The starting design is a nanobody (VHH) directed at a DUF2218 domain-containing protein from Alphaproteobacteria.

Target sequence: MTQTSTGSTATQKASGYLLQLCKHWSHKAEVSFTPEAGDIRFPNGNHLSLTAHSDHLAMRLDVPEDADLAQFQDVVDKHILRFAFREDLEISWAAA

Starting nanobody: EVQLVESGGGLVQAGGSLRLSCVASGIDIGLDFMAWYRQPPGNERDWVATIDFDETDYADSVKGRFTVSRDNAKNTLYLQMNSLEPEDTATYYCWDDIREIWGQGTLVTVSS

In silico complex, binder last:
Amino acid sequence: MTQTSTGSTATQKASGYLLQLCKHWSHKAEVSFTPEAGDIRFPNGNHLSLTAHSDHLAMRLDVPEDADLAQFQDVVDKHILRFAFREDLEISWAAA
Amino acid sequence: EVQLVESGGGLVQAGGSLRLSCVASGIDIGLDFMAWYRQPPGNERDWVATIDFDETDYADSVKGRFTVSRDNAKNTLYLQMNSLEPEDTATYYCWDDIREIWGQGTLVTVSS
């Protein structure tokens, strides 16, 4: 069993952020990506999936049943917001 | 203009220690995701270490021997290298992952 959350942030630069996140974590996690889709699997079992749309970045988090979902959301938020230093993004998360 | 300048490289015997510095200007180094890379002679740049907020991570080949840190008051990133081996010979580069900017590099040579 895993805990799942879906997220979204409106931006015209979704592919850019997807690429930055995937490249950033490529030394730390098992990562595969294209400009439109990314998959990042951390050794602790946390999993981030990304889809870049023309007007938003869509995300899905999966964490192990005994892991802290909110903590992983916060990690993802902090990274996206730091990469997006040139714009003010709002990230929305929902239970899946 | 953002600029990263590495220093502290040199010739050192195997088993020795060396501390590299990367002085940043035009950014606040404490806010960015920073890394060290190295390029052995005739080879591609390899990732060495990352500092990400307060978390650090290392390539397997340097774990336990190298430590990345930063001094935000001096706007400086450090790489402490202990128990150096000839295989550590490379030009070492500072990298800002947010700005996607390289430093100019500092050469480290480890002799037998």

Residues are numbered sequentially along each chain, not by an antibody scheme. All structures and changes in binding described here are computed, and none has been measured.

The nanobody sits against target helices carrying H24, K78, H79, R82 and F83, and reaches the loop residues H27, K28 and F85. In CDR1, D32 forms a salt bridge with target R82, while F33 rests against H24, H79, R82 and F83. In CDR2, D52 hydrogen-bonds to target H24 and H79, F53 lies against K78 and H79, and E55 pairs with K28. In CDR3, D97 hydrogen-bonds to target H24, I98 meets R82, F83 and F85, and R99 touches F85 close to the like-charged R82. Framework residues Y37 and W47 contact target H27.

Each mutant is made from the working design, the best so far, and compared with it.

## Mutant 1: I98L

Binder I98, which nestles against target R82, F83 and F85, becomes leucine. The result is a large predicted loss, and the model cannot place the nanobody reliably. Leucine has the same size and hydrophobicity but branches one carbon farther out, so shape probably matters here.

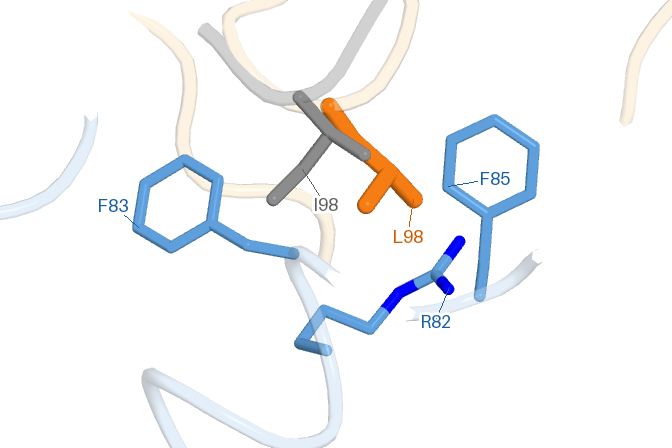
I98L laid onto the earlier pose near target R82, F83 and F85, with the old side chain gray, the new one orange and target residues blue. Only one of the repeated predictions is pictured each time, with dashes for its possible hydrogen bonds; some don't hold up in repeat predictions, and the text doesn't count them.

## Mutant 2: I98V

Valine keeps isoleucine's branch point but offers one carbon less to target R82, F83 and F85. This mutant ranks worse. The nanobody adopts a different pose, with V98 against target L19, Q20 and K23. The shorter side chain may not fill the original site well enough to hold it there.

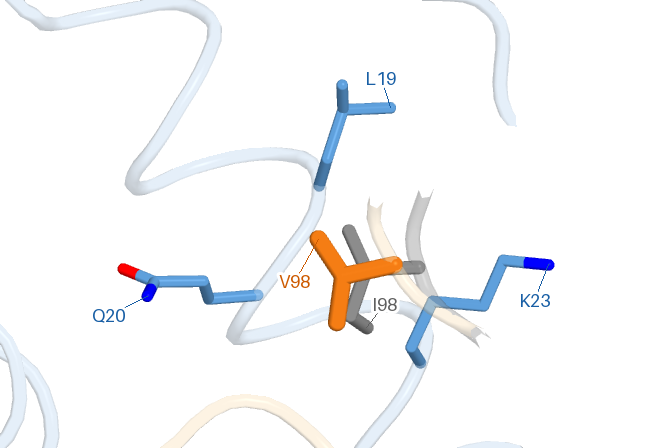
I98V with the old binder laid onto the new pose, near target L19, Q20 and K23.

## Mutant 3: D97Y

In CDR3, D97 hydrogen-bonds to target H24 and touches F83. Tyrosine in its place is predicted to be severely damaging. No dependable pose emerges, perhaps because a bulky ring cannot reproduce the carboxylate's bond to the histidine.

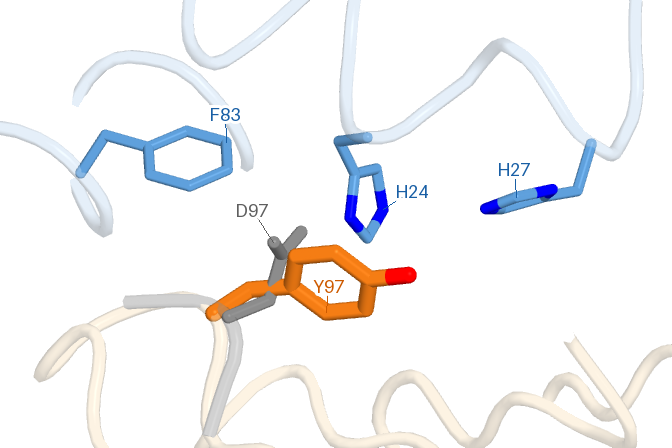
D97Y laid onto the earlier pose, beside target H24, H27 and F83.

## Mutant 4: I98R

Arginine replaces the isoleucine facing target R82, F83 and F85. By the model, this mutant is far less likely to bind, and its placement is uncertain. A positive charge would plausibly repel R82 and suit the phenylalanines less well than a compact hydrocarbon.

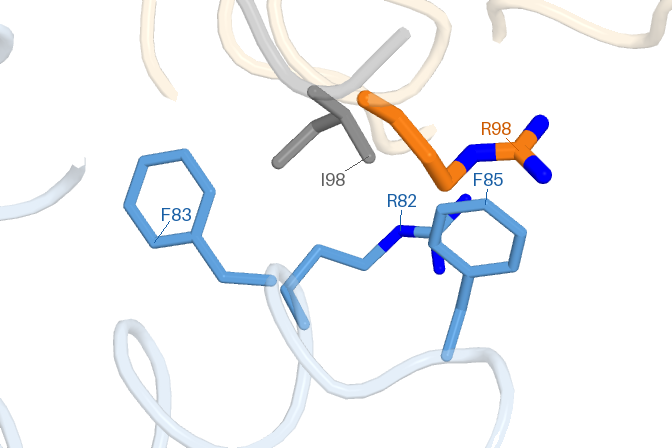
I98R laid onto the earlier pose, with target R82, F83 and F85.

## Mutant 5: F53H

The CDR2 residue F53 lies against target K78 and H79. Changing it to histidine is computed to be strongly unfavorable, leaving no trustworthy pose. A smaller, more polar ring may cover the lysine's aliphatic stem and the neighboring histidine less effectively.

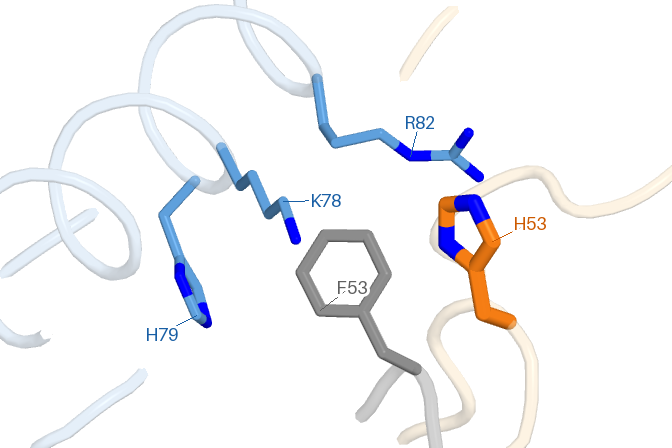
F53H with target K78, H79 and R82.

## Mutant 6: D52Y

Binder D52 fits against target H24 and H79 and hydrogen-bonds to both. With tyrosine here, the design ranks far worse, and the model settles on no convincing arrangement. A small carboxylate can bridge the histidines, whereas a large ring probably crowds them.

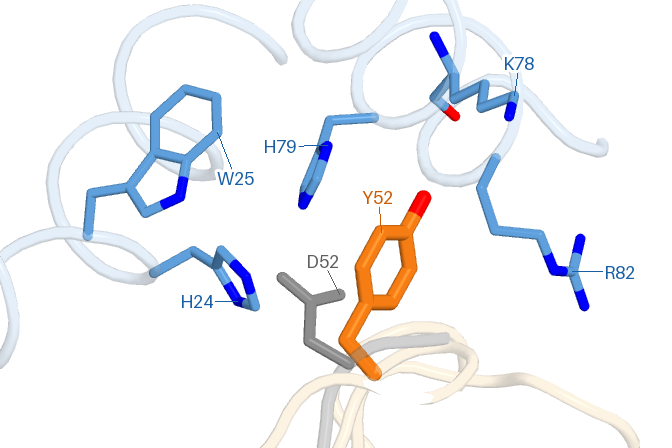
D52Y laid onto the earlier pose, among target H24, W25, K78, H79 and R82.

## Mutant 7: F33Q

F33 of CDR1, surrounded by target H24, H79, R82 and F83, becomes glutamine. A large predicted loss follows, with no reliable pose. The flexible amide likely cannot replace a flat hydrophobic ring in the middle of the site. The starting nanobody is still the working design.

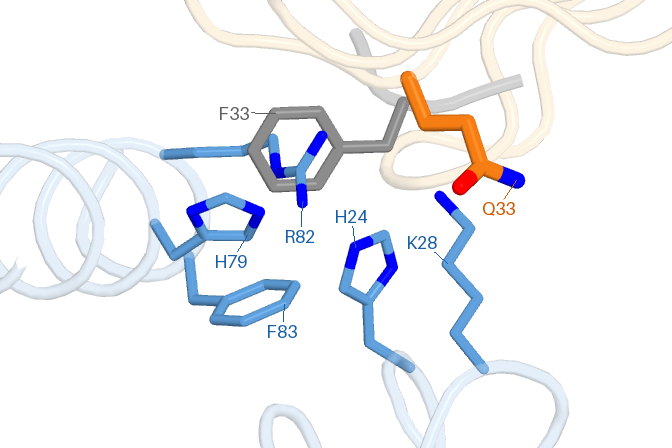
F33Q with target H24, K28, H79, R82 and F83.

## Mutant 8: D97E

Glutamate lengthens D97, the partner of target H24 and F83, by one methylene. The substitution is predicted to be advantageous. E97 keeps the hydrogen bond and now rests against H24 instead of F83. The extra reach may let the acid meet the histidine more comfortably. D97E is carried forward in the working design.

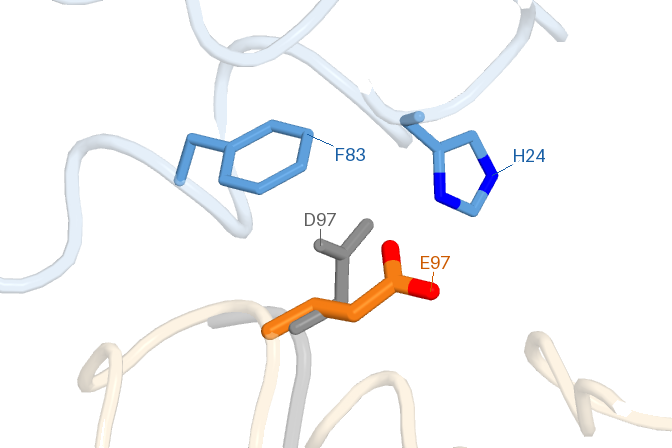
D97E beside target H24 and F83.

## Mutant 9: R99F

In this working design, binder R99 leans on target F85. Phenylalanine at 99 ranks far worse and yields no credible pose. An aromatic pairing might look attractive, and the contacts do not explain the result.

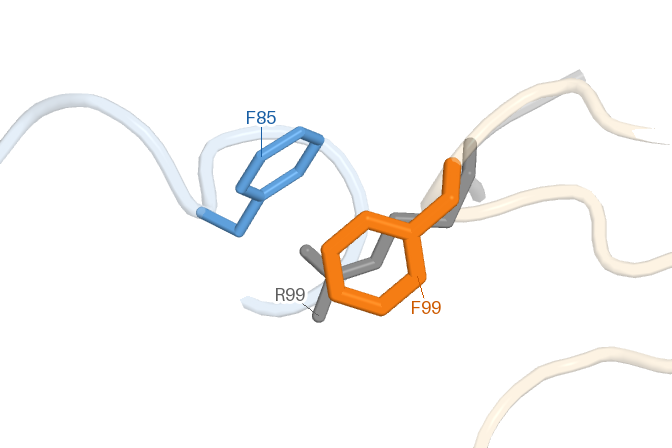
R99F laid onto the earlier pose, next to target F85.

## Mutant 10: I98R

Arginine again replaces I98 against target R82, F83 and F85, now alongside E97. It is computed to be highly unfavorable, with the pose again unresolved. The longer neighboring acid apparently does not make this site hospitable to a positive charge.

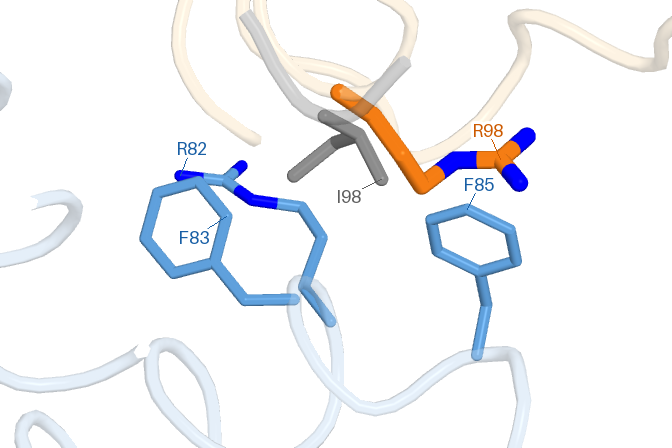
I98R with target R82, F83 and F85.

## Mutant 11: F53L

Leucine takes the place of the binder ring that covers target K78 and H79. The model finds this mutant much less likely to bind. L53 still touches K78 but loses H79. Elsewhere, binder I29 gains contact with target F85 and the I98 backbone hydrogen-bonds to Q20, while target R82 loses its contact with I98 and its hydrogen bond to the binder's L31 backbone. Together with F53H, this suggests that position 53 needs a ring that is also hydrophobic.

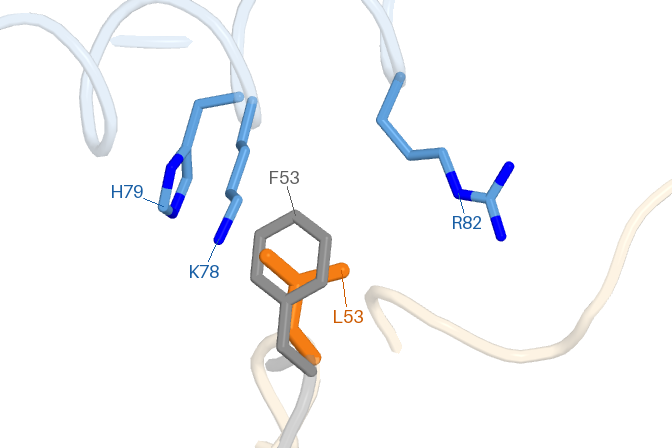
F53L near target K78, H79 and R82.

## Mutant 12: R99L

Binder R99, beside target F85, becomes leucine. The outcome is a predicted loss. L99 still touches F85, so the contacts give no clear reason. With both hydrophobic replacements ranking lower, arginine's charge or flexibility may matter.

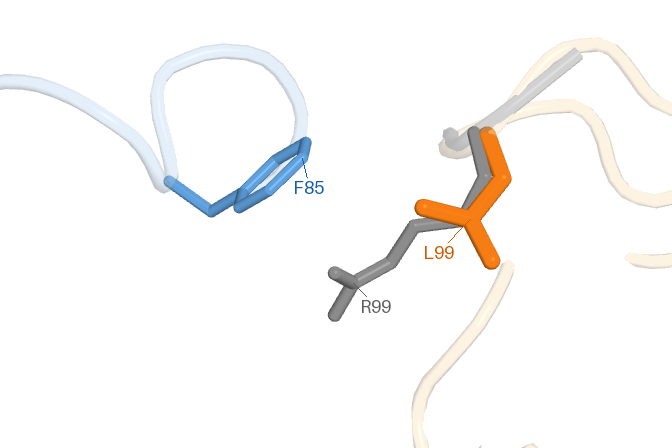
R99L beside target F85.

## Mutant 13: E97L

E97 rests against target H24 and hydrogen-bonds to it. Leucine here is predicted to be very damaging, and the nanobody cannot be positioned with confidence. Like tyrosine, leucine lacks the carboxylate, which points to an acid as what this position needs.

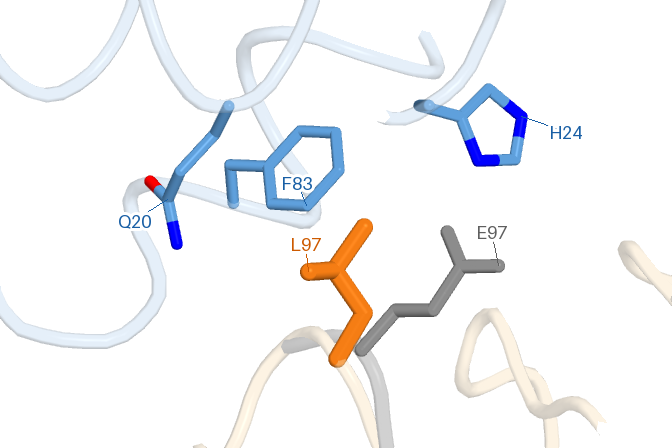
E97L laid onto the earlier pose, near target Q20, H24 and F83.

## Mutant 14: I98Y

Tyrosine replaces I98 in the patch formed by target R82, F83 and F85. The mutant ranks much worse, with no well-defined pose. Despite its aromatic neighbors, the ring is probably too large for the space.

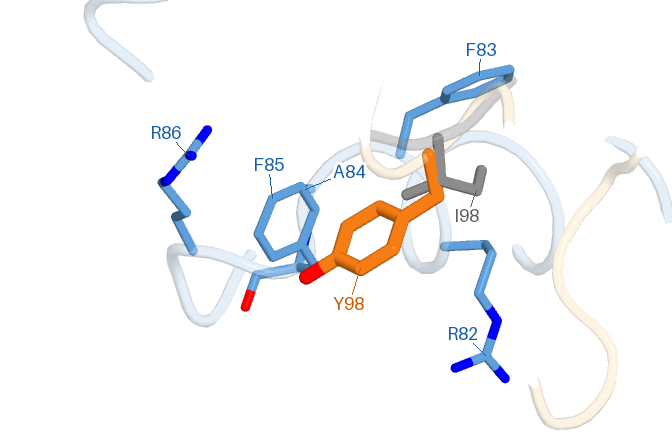
I98Y laid onto the earlier pose, with target R82, F83, A84, F85 and R86.

## Mutant 15: I98E

Glutamate puts a negative charge where I98 meets target R82, F83 and F85. This brings a large predicted loss and an uncertain placement. Any attraction to R82 seems insufficient to pay for lost hydrophobic contact with the phenylalanines.

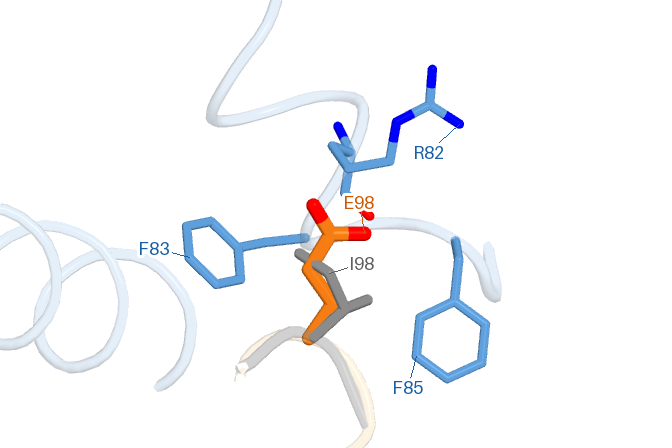
I98E laid onto the earlier pose, facing target R82, F83 and F85.

## Mutant 16: L31G

In the working design, L31 of CDR1 touches target R82 and hydrogen-bonds to it through the backbone. Glycine, which removes the side chain, is computed to be favorable. G31 gives up the side-chain contact but keeps the hydrogen bond. Its backbone freedom may help the loop settle around the arginine. The substitution is kept.

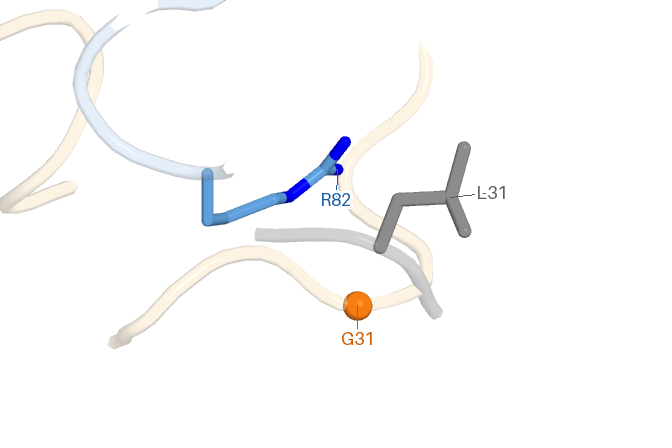
L31G beside target R82.

## What this target wants

The best design combines L31G and D97E. It ranks far better than the start, although its predicted interface is only moderately confident.

Final nanobody: EVQLVESGGGLVQAGGSLRLSCVASGIDIGGDFMAWYRQPPGNERDWVATIDFDETDYADSVKGRFTVSRDNAKNTLYLQMNSLEPEDTATYYCWDEIREIWGQGTLVTVSS

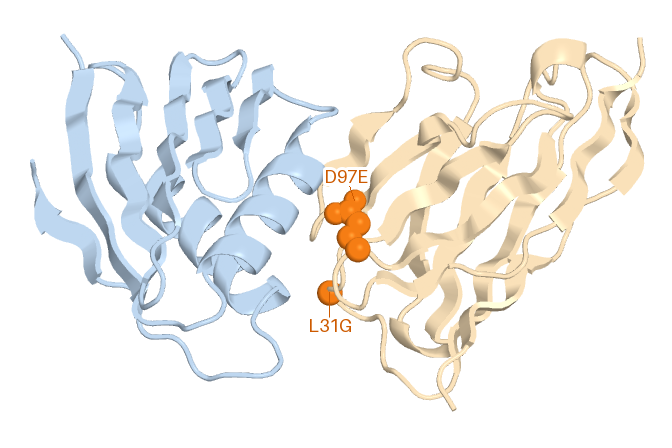
The final complex, with the target pale blue, the binder pale orange and the substituted positions as orange spheres.

The predictions favor acids facing the target's histidines: aspartate at binder position 52 between H24 and H79, and glutamate over aspartate at 97 against H24. They favor phenylalanine at 33, in the middle of the site, and at 53, over target K78 and H79. Binder position 98 appears to need isoleucine's particular shape against R82, F83 and F85, since even leucine and valine rank lower. Arginine is preferred at 99, and glycine at 31, where the backbone bonds to target R82.

The salt bridges from binder D32 to target R82 and from E55 to K28 persist, as does W47 against H27, but their importance is untested. The predictions argue against replacing the acids at 52 and 97 with bulky neutral residues, making the rings at 33 and 53 smaller or more polar, putting charge or bulk at 98, and making 99 hydrophobic.